# An antibody Fv against sigma 54 modulation protein: replacements at the interface

A tryptophan on a β-strand is the landmark of this site on the sigma 54 modulation protein / S30EA ribosomal protein from Nitrobacteraceae. The site extends across neighbouring strands and loops to a helix, and the binder is an antibody Fv.

Target sequence: MQIAPEITFEGSESSDAARSQILSEIERLETHHHRITGCRVKVIAPSHKHRHGVGFQVHIWLTMPPHENIVVNQSGTNDVRHEHAQVAIKDAFAALRRQVDSLAA

Starting Fv: VH: QVQLVQSGAEVKKPGASVKVSCKASGYTKTIFNINWMRQAPGQGLEWMGWISPKDGETTYADKFQGRVTFTLDTSISTAYMELSRLRSDDTAVYYCARDRGVGNNVGFDKWGQGTLVTVSS VL: DVVMTQSPLSLPVTLGQPASISCRSSQSLDDDFFGSFLHWYLQKPGQSPQLLIYLASNRQWGVPDRFSGSGSGTDFTLKISRVEAEDVGVYYCMQSRQAPYTFGQGTKLEIK

Computed backbone of the complex, before any changes:
């Protein structure tokens, strides 16, 4: 039942705010999905400053037996809101929740 | 629980167009990324491209660029593939398939039953 | 385009015996987070393809544990520990590392 999540940052130093946000999102998932046994999250900072429209990427691998691993492979997008890690994280977890909820339905 | 149900077989003449539908049935409120593949008789599988229900964004394999169009009708959970200027070598079974993941493809876990399109003079 | 090459293309197997199918890509399919963007499908006679293995080694829900996938880089293997009659069909590998997504030629498994 208890998750031991793995949270990594690439291309930037880790952020206490981003880490807390990710842990909060995981807790929200666990409220409705007690079968979650693992969660890996990678937050990838945008490459150098001159690339408009390339934002933070968020990858998620959720383990929820017996059904399946649920995977979010959210590459950097042209969405300018993803210049902020907080928004990229929120959007990735919203996508994850929709897929997890779809399995329960 | 989710099933993809495609429209029935079609017979077309060269130069015509065909539009194949792919309806998500069962319990679903959104269509995940829908990929289109085809398989000529006795041949392997060929990817044609995808459409995203999030924003309607499409990607087409270069081979089909300019001849194929993917569309969505989210009100009835249905994706469409239209292939124009048909040739005899477009004779194939056409499949829609659901992407397991969000964003880049991580495998197709649900496939439609296939739609045979026959192009003959 | 990434070229996917399967071997063998024809695989006659005695019931209850193991089977092994190789898939090679013209470039690496690896990713440091997801593993490898390589998937295995089975197309049984008269049916649409079904997913067996995703991201090289992960068994899809409902697939028997006699199926396993392994490999990395450019070399991948699907194994069936004990072939059953229901395993007859054509096996395809597919890469999704980059568009266009490409399939191997297929391996036809038959009971001899």
């Amino acid at each position: 039942m208890q998750i031991a999540p793995e949270i990594t940052f690439e291309g930037s130093e880790s952020s206490d705010a981003a880490r807390s946000q990710i842990l909060s999102e995981i807790e929200r998932l666990e409220t409705h999905h007690h079968r979650i046994t693992g969660c890996r999250v990678k937050v990838i900072a945008p490459s150098h400053k001159h690339r408009h429209g390339v934002g933070f990427q968020v990858h998620i691998w959720l383990t929820m037996p017996p059904h399946e691993n649920i995977v979010v492979n959210q590459s950097g997008t042209n969405d300018v809101r993803h210049e902020h890690a907080q928004v990229a994280i929120k959007d990735a977890f919203a996508a994850l929740r929709r897929q997890v909820d779809s399995l329960a339905a | 629980q989710v099933q993809l149900v495609q429209s029935g077989a079609e017979v077309k003449k060269p130069g015509a167009s065909v539009k194949v539908s792919c309806k998500a049935s069962g319990y679903t409120k959104t269509i995940f990324n829908i990929n289109w593949m085809r398989q000529a008789p006795g041949q392997g599988l060929e990817w044609m491209g995808w459409i995203s229900p999030k924003d309607g964004e499409t990607t087409y394999a270069d081979k089909f660029q300019g001849r194929v169009t993917f569309t969505l009708d989210t009100s009835i959970s249905t994706a469409y593939m239209e292939l124009s200027r048909l040739r005899s070598d477009d004779t194939a079974v056409y499949y829609c398939a659901r992407d397991r993941g969000v964003g880049n493809n991580v495998g197709f876990d649900k496939w439609g039953q296939g739609t045979l399109v026959t192009v003959s003079s | 385009d990434v070229v996917m090459t399967q071997s063998p293309l024809s695989l006659p197997v005695t019931l209850g015996q193991p089977a092994s199918i190789s898939c090679r890509s013209s470039q690496s399919l690896d990713d440091d987070f997801f593993g490898s963007f390589l998937h295995w499908y089975l197309q049984k006679p008269g049916q649409s393809p079904q997913l067996l293995i995703y991201l090289a080694s992960n068994r899809q829900w409902g697939v028997p544990d006699r199926f396993s996938g392994s490999g990395s880089g450019t070399d991948f293997t699907l194994k069936i520990s004990r072939v059953e009659a229901e395993d007859v069909g054509v096996y395809y590998c597919m890469q999704s590392r980059q568009a266009p997504y490409t399939f191997g030629q297929g391996t036809k498994l038959e009971i001899k």

Every structure and outcome here is computed, and none is measured. Binder residues carry H: or L: for the heavy or light chain and are numbered sequentially along each; target residues have no prefix. Each mutant is compared with the parent sequence, meaning the best design up to that point.

In the starting model, the light chain gathers around the target's Trp61, while CDR-H3 runs along the strand from Glu68 to Asn73.

## H:Asn104 to Lys

H:Asn104, in CDR-H3, only grazes Asn73. The lysine mutant scores below the parent sequence and is dropped. Lysine rests against Asn73, but H:Arg100 loses its salt bridge to Glu68, so the added positive charge may unsettle the loop.

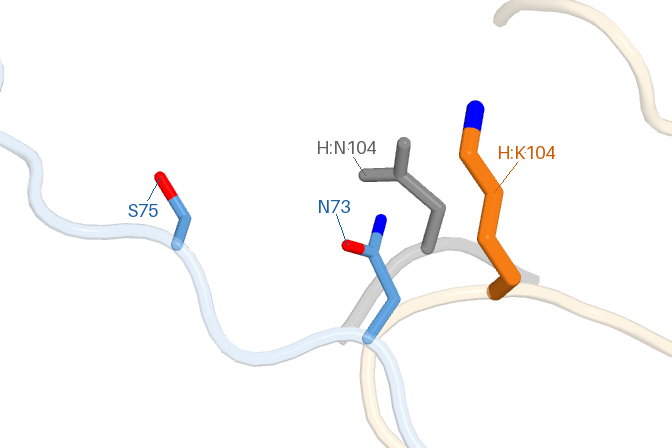
H:Asn104 to Lys beside Asn73 and Ser75, with the old side chain gray, the new one orange and target residues blue. In every panel, a dashed line is a polar contact in that particular model; the text goes by what most predictions agree on, which may be fewer bonds.

## H:Ile31 to Asp

H:Ile31, in CDR-H1, has no lasting contact with the target. With aspartate the modelled interaction gets stronger, and this mutant becomes the parent sequence. H:Asp31 forms a salt bridge with Arg98 on the helix, and the gain probably comes from trading an unused hydrophobic group for a complementary charge.

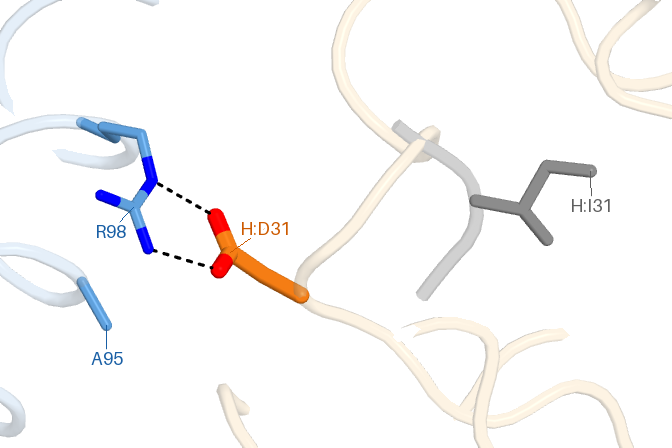
H:Ile31 to Asp near Ala95 and Arg98, with the old binder laid onto the new pose.

## H:Lys29 to Phe and H:Val102 to Ile

H:Lys29, in CDR-H1, makes no consistent contact. H:Val102, in CDR-H3, pairs its backbone with those of Val71 and Asn73 and leans on Val72 and Gln99. The calculation favors this mutant, and both replacements are kept.

H:Ile102 preserves the backbone pairing and lies against Val72 and Ala95, while H:Phe29 finds no partner and H:Phe32 leaves Gln99. A larger β-branched side chain may better fill the space between strand and helix, though neither replacement is tested alone.

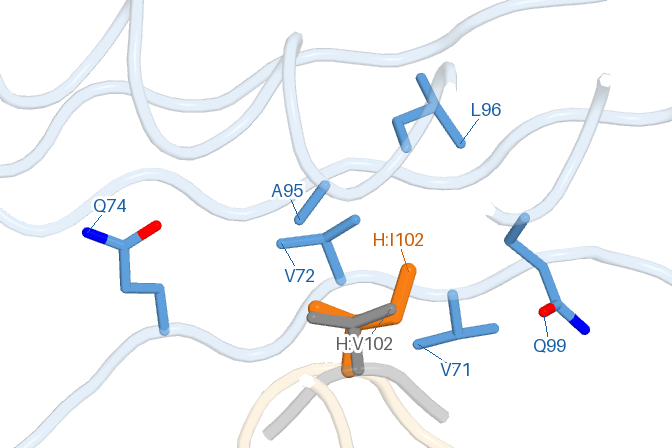
H:Val102 to Ile among Val71, Val72, Ala95 and Gln99.

## H:Asn104 to Ile and L:Arg97 to Leu

H:Asn104 now makes backbone hydrogen bonds with Asn73, while L:Arg97, in CDR-L3, has no regular partner on the target. The pair outperforms the parent sequence in silico and is carried forward.

H:Ile104 packs against Asn73, and L:Leu97 remains unengaged. Elsewhere H:Lys54 and H:Glu57 gain hydrogen bonds to Gln74 and Asn78 respectively, and H:Phe32 returns to Gln99, while L:Phe34 leaves Asn73 and L:Trp61 leaves Glu68. The heavy chain may be seated better, but the credit cannot be divided between the replacements.

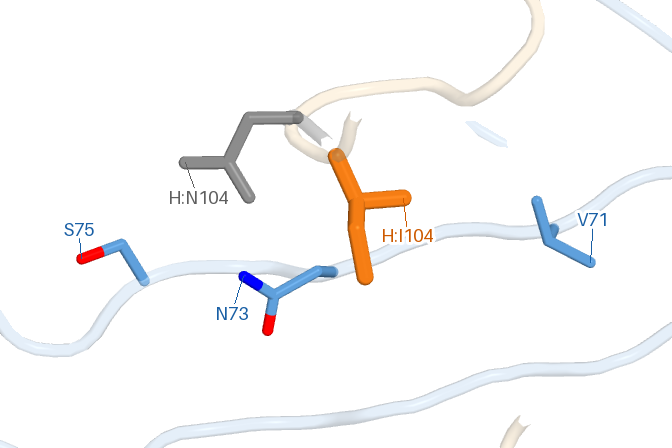
H:Asn104 to Ile with Val71, Asn73 and Ser75.

## L:Asn58 to Gln

In the current parent sequence, L:Asn58 of CDR-L2 just brushes Trp61 and Asn69. Glutamine scores about the same and is not adopted. It reaches Trp61 and hydrogen-bonds to Asn69, but ordering a longer side chain may offset those contacts.

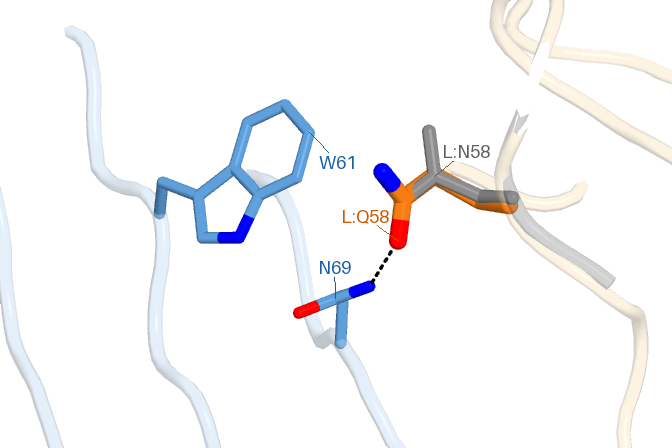
L:Asn58 to Gln beside the target's Trp61 and Asn69.

## H:Gly103 to Ala and L:Phe33 to Gly

H:Gly103, in CDR-H3, makes a backbone hydrogen bond to Asn73. L:Phe33, in CDR-L1, makes one to Arg40 and lies across Arg40, Val41, Lys42, His59, Ile60 and Trp61. This mutant is strongly disfavored by the calculation and is discarded.

The Fv can no longer be placed reliably, so its new contacts are unknown. Losing a ring that spans two strands is a plausible cause, although alanine may also disturb CDR-H3.

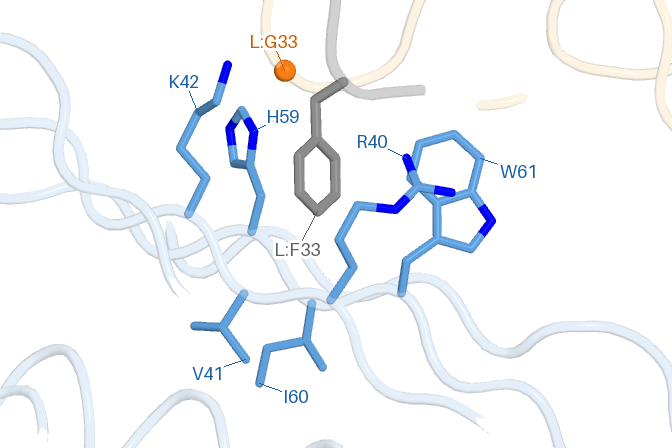
L:Phe33 to Gly with Arg40, Lys42, His59 and Trp61.

## H:Gly101 to Tyr and L:Asn58 to Arg

H:Gly101, in CDR-H3, skims Val71, and L:Asn58 is in similarly faint contact with Trp61 and Asn69. The modelled interaction gets much weaker, so the parent sequence stands.

Tyrosine hydrogen-bonds to the Asn69 backbone and covers Asn69, Ile70 and Val71, while arginine lies on Trp61. However, H:Arg100 loses its bond to Asn69, H:Val106 leaves Val71 and L:Phe33 leaves Val41. The new bulk seems to displace existing contacts, though either replacement could contribute.

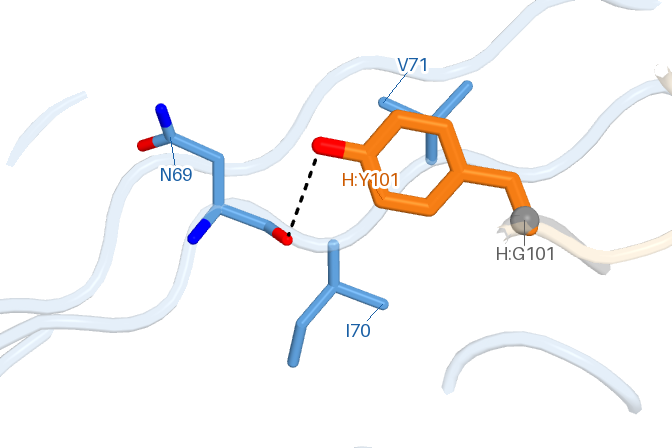
H:Gly101 to Tyr alongside Asn69, Ile70 and Val71.

## L:Phe33 to Met and L:Phe34 to Gln

These CDR-L1 rings sit side by side, L:Phe33 spanning the Arg40 and His59 strands and L:Phe34 touching His59, Trp61 and Val71. The mutant scores far below the parent sequence and is set aside.

Methionine keeps the backbone bond to Arg40 but loses Ile60 and Trp61, and glutamine hardly reaches the old ring's partners. H:Gly103 also loses its bond to Asn73. New light-chain contacts with His67 and Asn69 apparently cannot replace the aromatic cover.

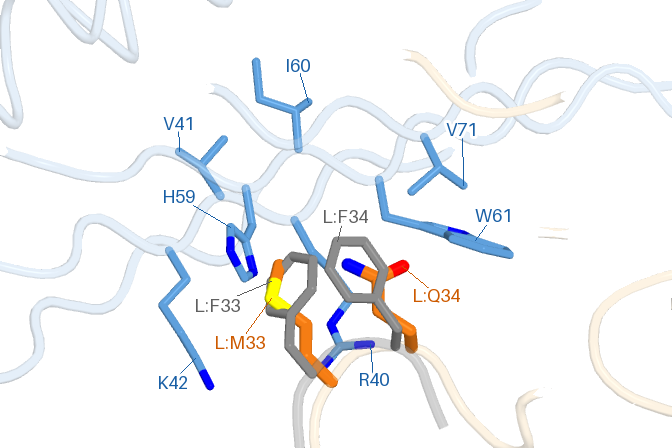
L:Phe33 to Met and L:Phe34 to Gln with Arg40, His59, Trp61 and Val71.

## L:Phe34 to Tyr

L:Phe34 rests on His59, Trp61 and Val71. Tyrosine leaves the modelled interaction essentially unchanged, and phenylalanine stays. The new ring keeps the same packing and adds a hydrogen bond to His59, while framework residue L:Tyr54 engages Asn69 more fully. The cost of stripping water from the hydroxyl may cancel these gains.

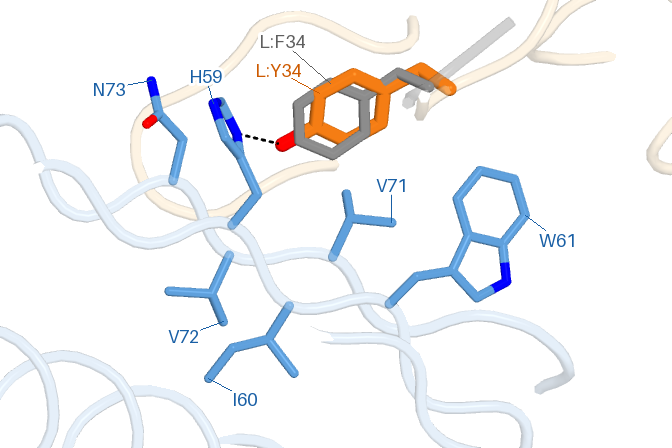
L:Phe34 to Tyr with His59, Trp61 and Val71.

## H:Arg100 to Thr

H:Arg100, in CDR-H3, hydrogen-bonds to the backbone of Asn69. Threonine underperforms by a wide margin in silico and is not kept. It holds no stable target contact, although H:Thr28, H:Asp55 and L:Tyr54 pick up contacts elsewhere. It is probably too short to reach the strand, and it also removes a positive charge near Glu68.

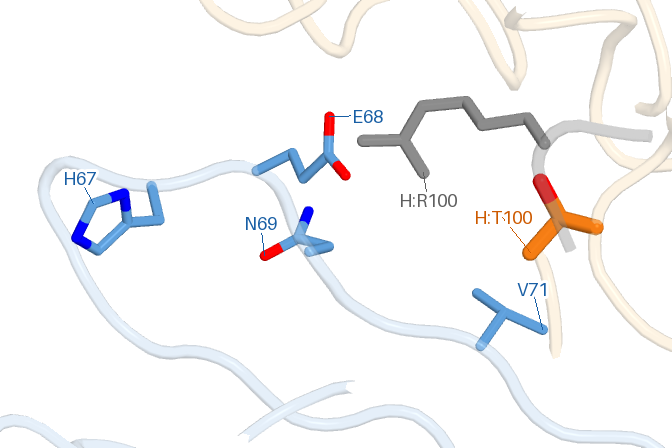
H:Arg100 to Thr near His67, Glu68 and Asn69.

## L:Phe33 to Met

Here the only residue replaced is L:Phe33, which covers Arg40 through Lys42 and His59 through Trp61. The calculation disfavors the mutant, and the parent sequence remains. Methionine retains the backbone bond and most of the packing but misses Trp61. A flexible hydrophobic chain appears to be an incomplete substitute for a broad, flat ring.

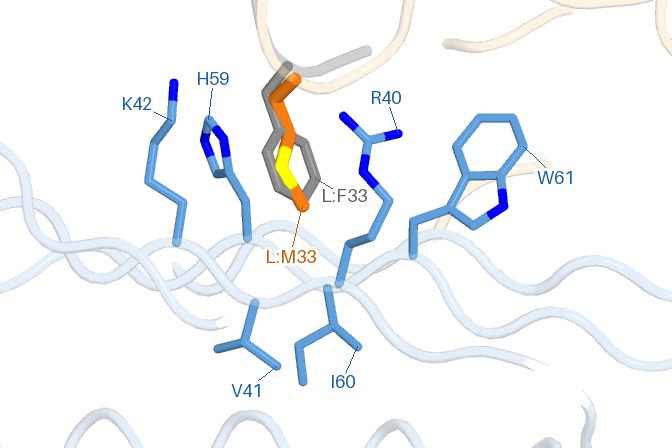
L:Phe33 to Met with Arg40, Lys42, His59 and Trp61.

## L:Phe34 to Val

The ring of L:Phe34 bridges His59, Trp61 and Val71. With valine the modelled interaction becomes far weaker, and the replacement is dropped. Only the Trp61 contact survives at this position, though H:Ile104 now meets Val71 and L:Tyr54 packs against Asn69. Since tyrosine is tolerated, the position probably needs an aromatic ring's reach.

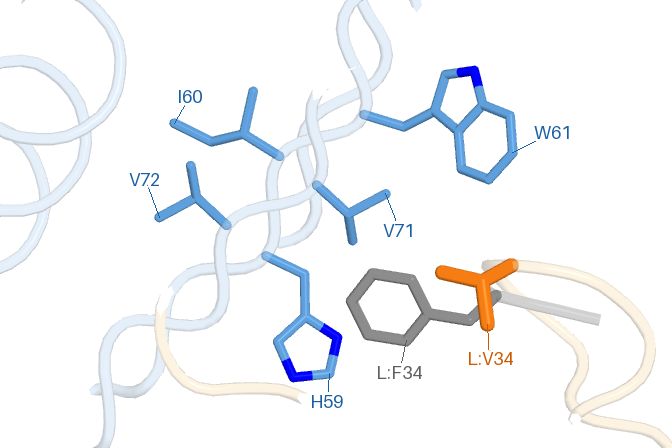
L:Phe34 to Val with His59, Trp61 and Val71.

## H:Phe32 to Tyr and L:Leu55 to Asp

H:Phe32, in CDR-H1, sits against Gln99, and L:Leu55, in CDR-L2, against the target's Trp61. Scoring far below the parent sequence, this mutant goes no further. No dependable model of the complex emerges, so contacts cannot explain the result. A carboxylate against the indole ring seems the likelier problem, but neither replacement is isolated.

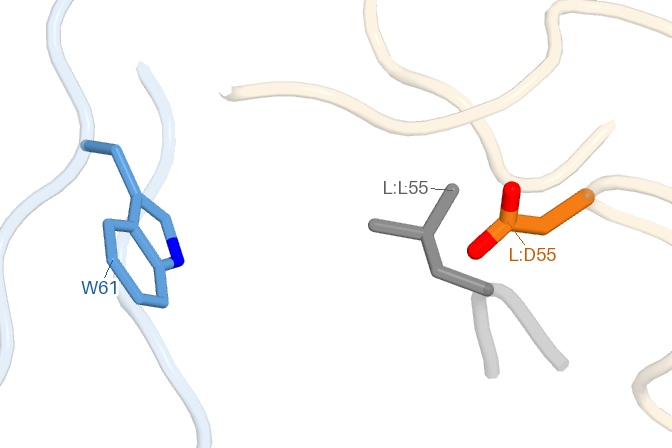
L:Leu55 to Asp beside the target's Trp61.

## H:Gly101 to Leu and L:Phe34 to Tyr

H:Gly101 lightly touches Val71, while L:Phe34 contacts His59, Trp61 and Val71. The combination is heavily disfavored by the calculation and is not retained.

Tyrosine behaves as it does alone. Leucine presses on Val71 and Val72, and neighbouring H:Ile102 loses its backbone pairing with Val71 and its packing against Val72 and Ala95. Because tyrosine alone is neutral, leucine is the likely cause, perhaps by prying CDR-H3 away from the strand.

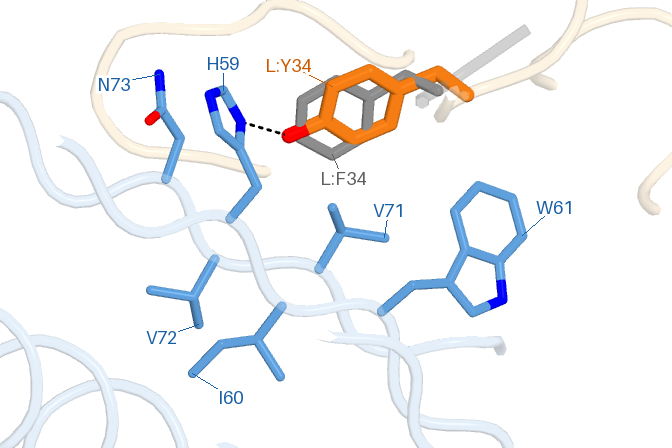
L:Phe34 to Tyr in the double mutant, with His59, Trp61 and Val71.

## H:Gly26 to Arg and L:Phe34 to Val

H:Gly26, in CDR-H1, makes glancing contact with Ser102, and L:Phe34 lies over His59, Trp61 and Val71. In silico this mutant greatly underperforms the parent sequence, which is kept.

Arginine finds no lasting partner, valine again reaches only Trp61, and H:Ile104 again meets Val71. Valine alone gives a large predicted loss, so the effect of the arginine is unresolved.

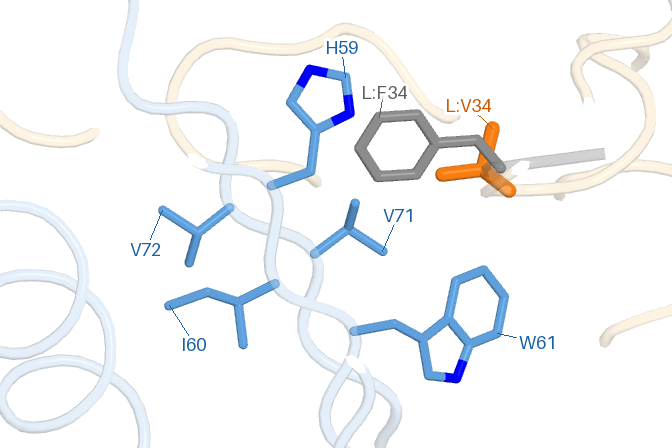
L:Phe34 to Val in the double mutant, with His59, Trp61 and Val71.

## The resulting design and what the target asks of a binder

The best design overall combines H:Lys29 to Phe, H:Ile31 to Asp, H:Val102 to Ile, H:Asn104 to Ile and L:Arg97 to Leu. It scores far above the starting Fv, and its interface is predicted with confidence.

Final Fv: VH: QVQLVQSGAEVKKPGASVKVSCKASGYTFTDFNINWMRQAPGQGLEWMGWISPKDGETTYADKFQGRVTFTLDTSISTAYMELSRLRSDDTAVYYCARDRGIGINVGFDKWGQGTLVTVSS VL: DVVMTQSPLSLPVTLGQPASISCRSSQSLDDDFFGSFLHWYLQKPGQSPQLLIYLASNRQWGVPDRFSGSGSGTDFTLKISRVEAEDVGVYYCMQSLQAPYTFGQGTKLEIK

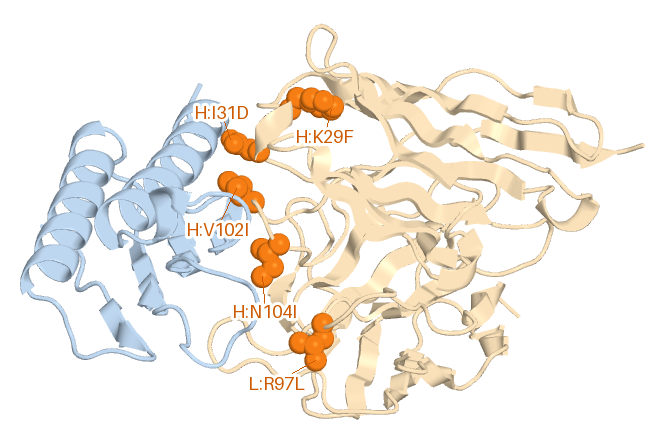
The whole final complex, with the target pale blue, the binder pale orange and side chains that differ from the start as orange spheres.

The predictions favor aromatic and hydrophobic cover around the target's Trp61: phenylalanine at L:33, phenylalanine or tyrosine at L:34, and probably leucine at L:55. Along the strand from Asn69 to Asn73, they favor a close-fitting CDR-H3. H:Arg100 reaches the Asn69 backbone, H:Gly101 leaves room, and a β-branched hydrophobic residue at H:102 pairs with the strand while facing the helix. H:Gly103, H:Ile104 and H:Val106 complete this contact, although both CDR-H3 isoleucines are supported only by paired replacements.

At the rim, the predictions favor aspartate at H:31 opposite Arg98, and the best model also has H:Lys54 and H:Glu57 hydrogen-bonded to Gln74 and Asn78. They argue against removing either CDR-L1 ring, threonine at H:100 and lysine at H:104. On the evidence of double mutants, they also argue against bulk at H:101 and, less certainly, negative charge at L:55.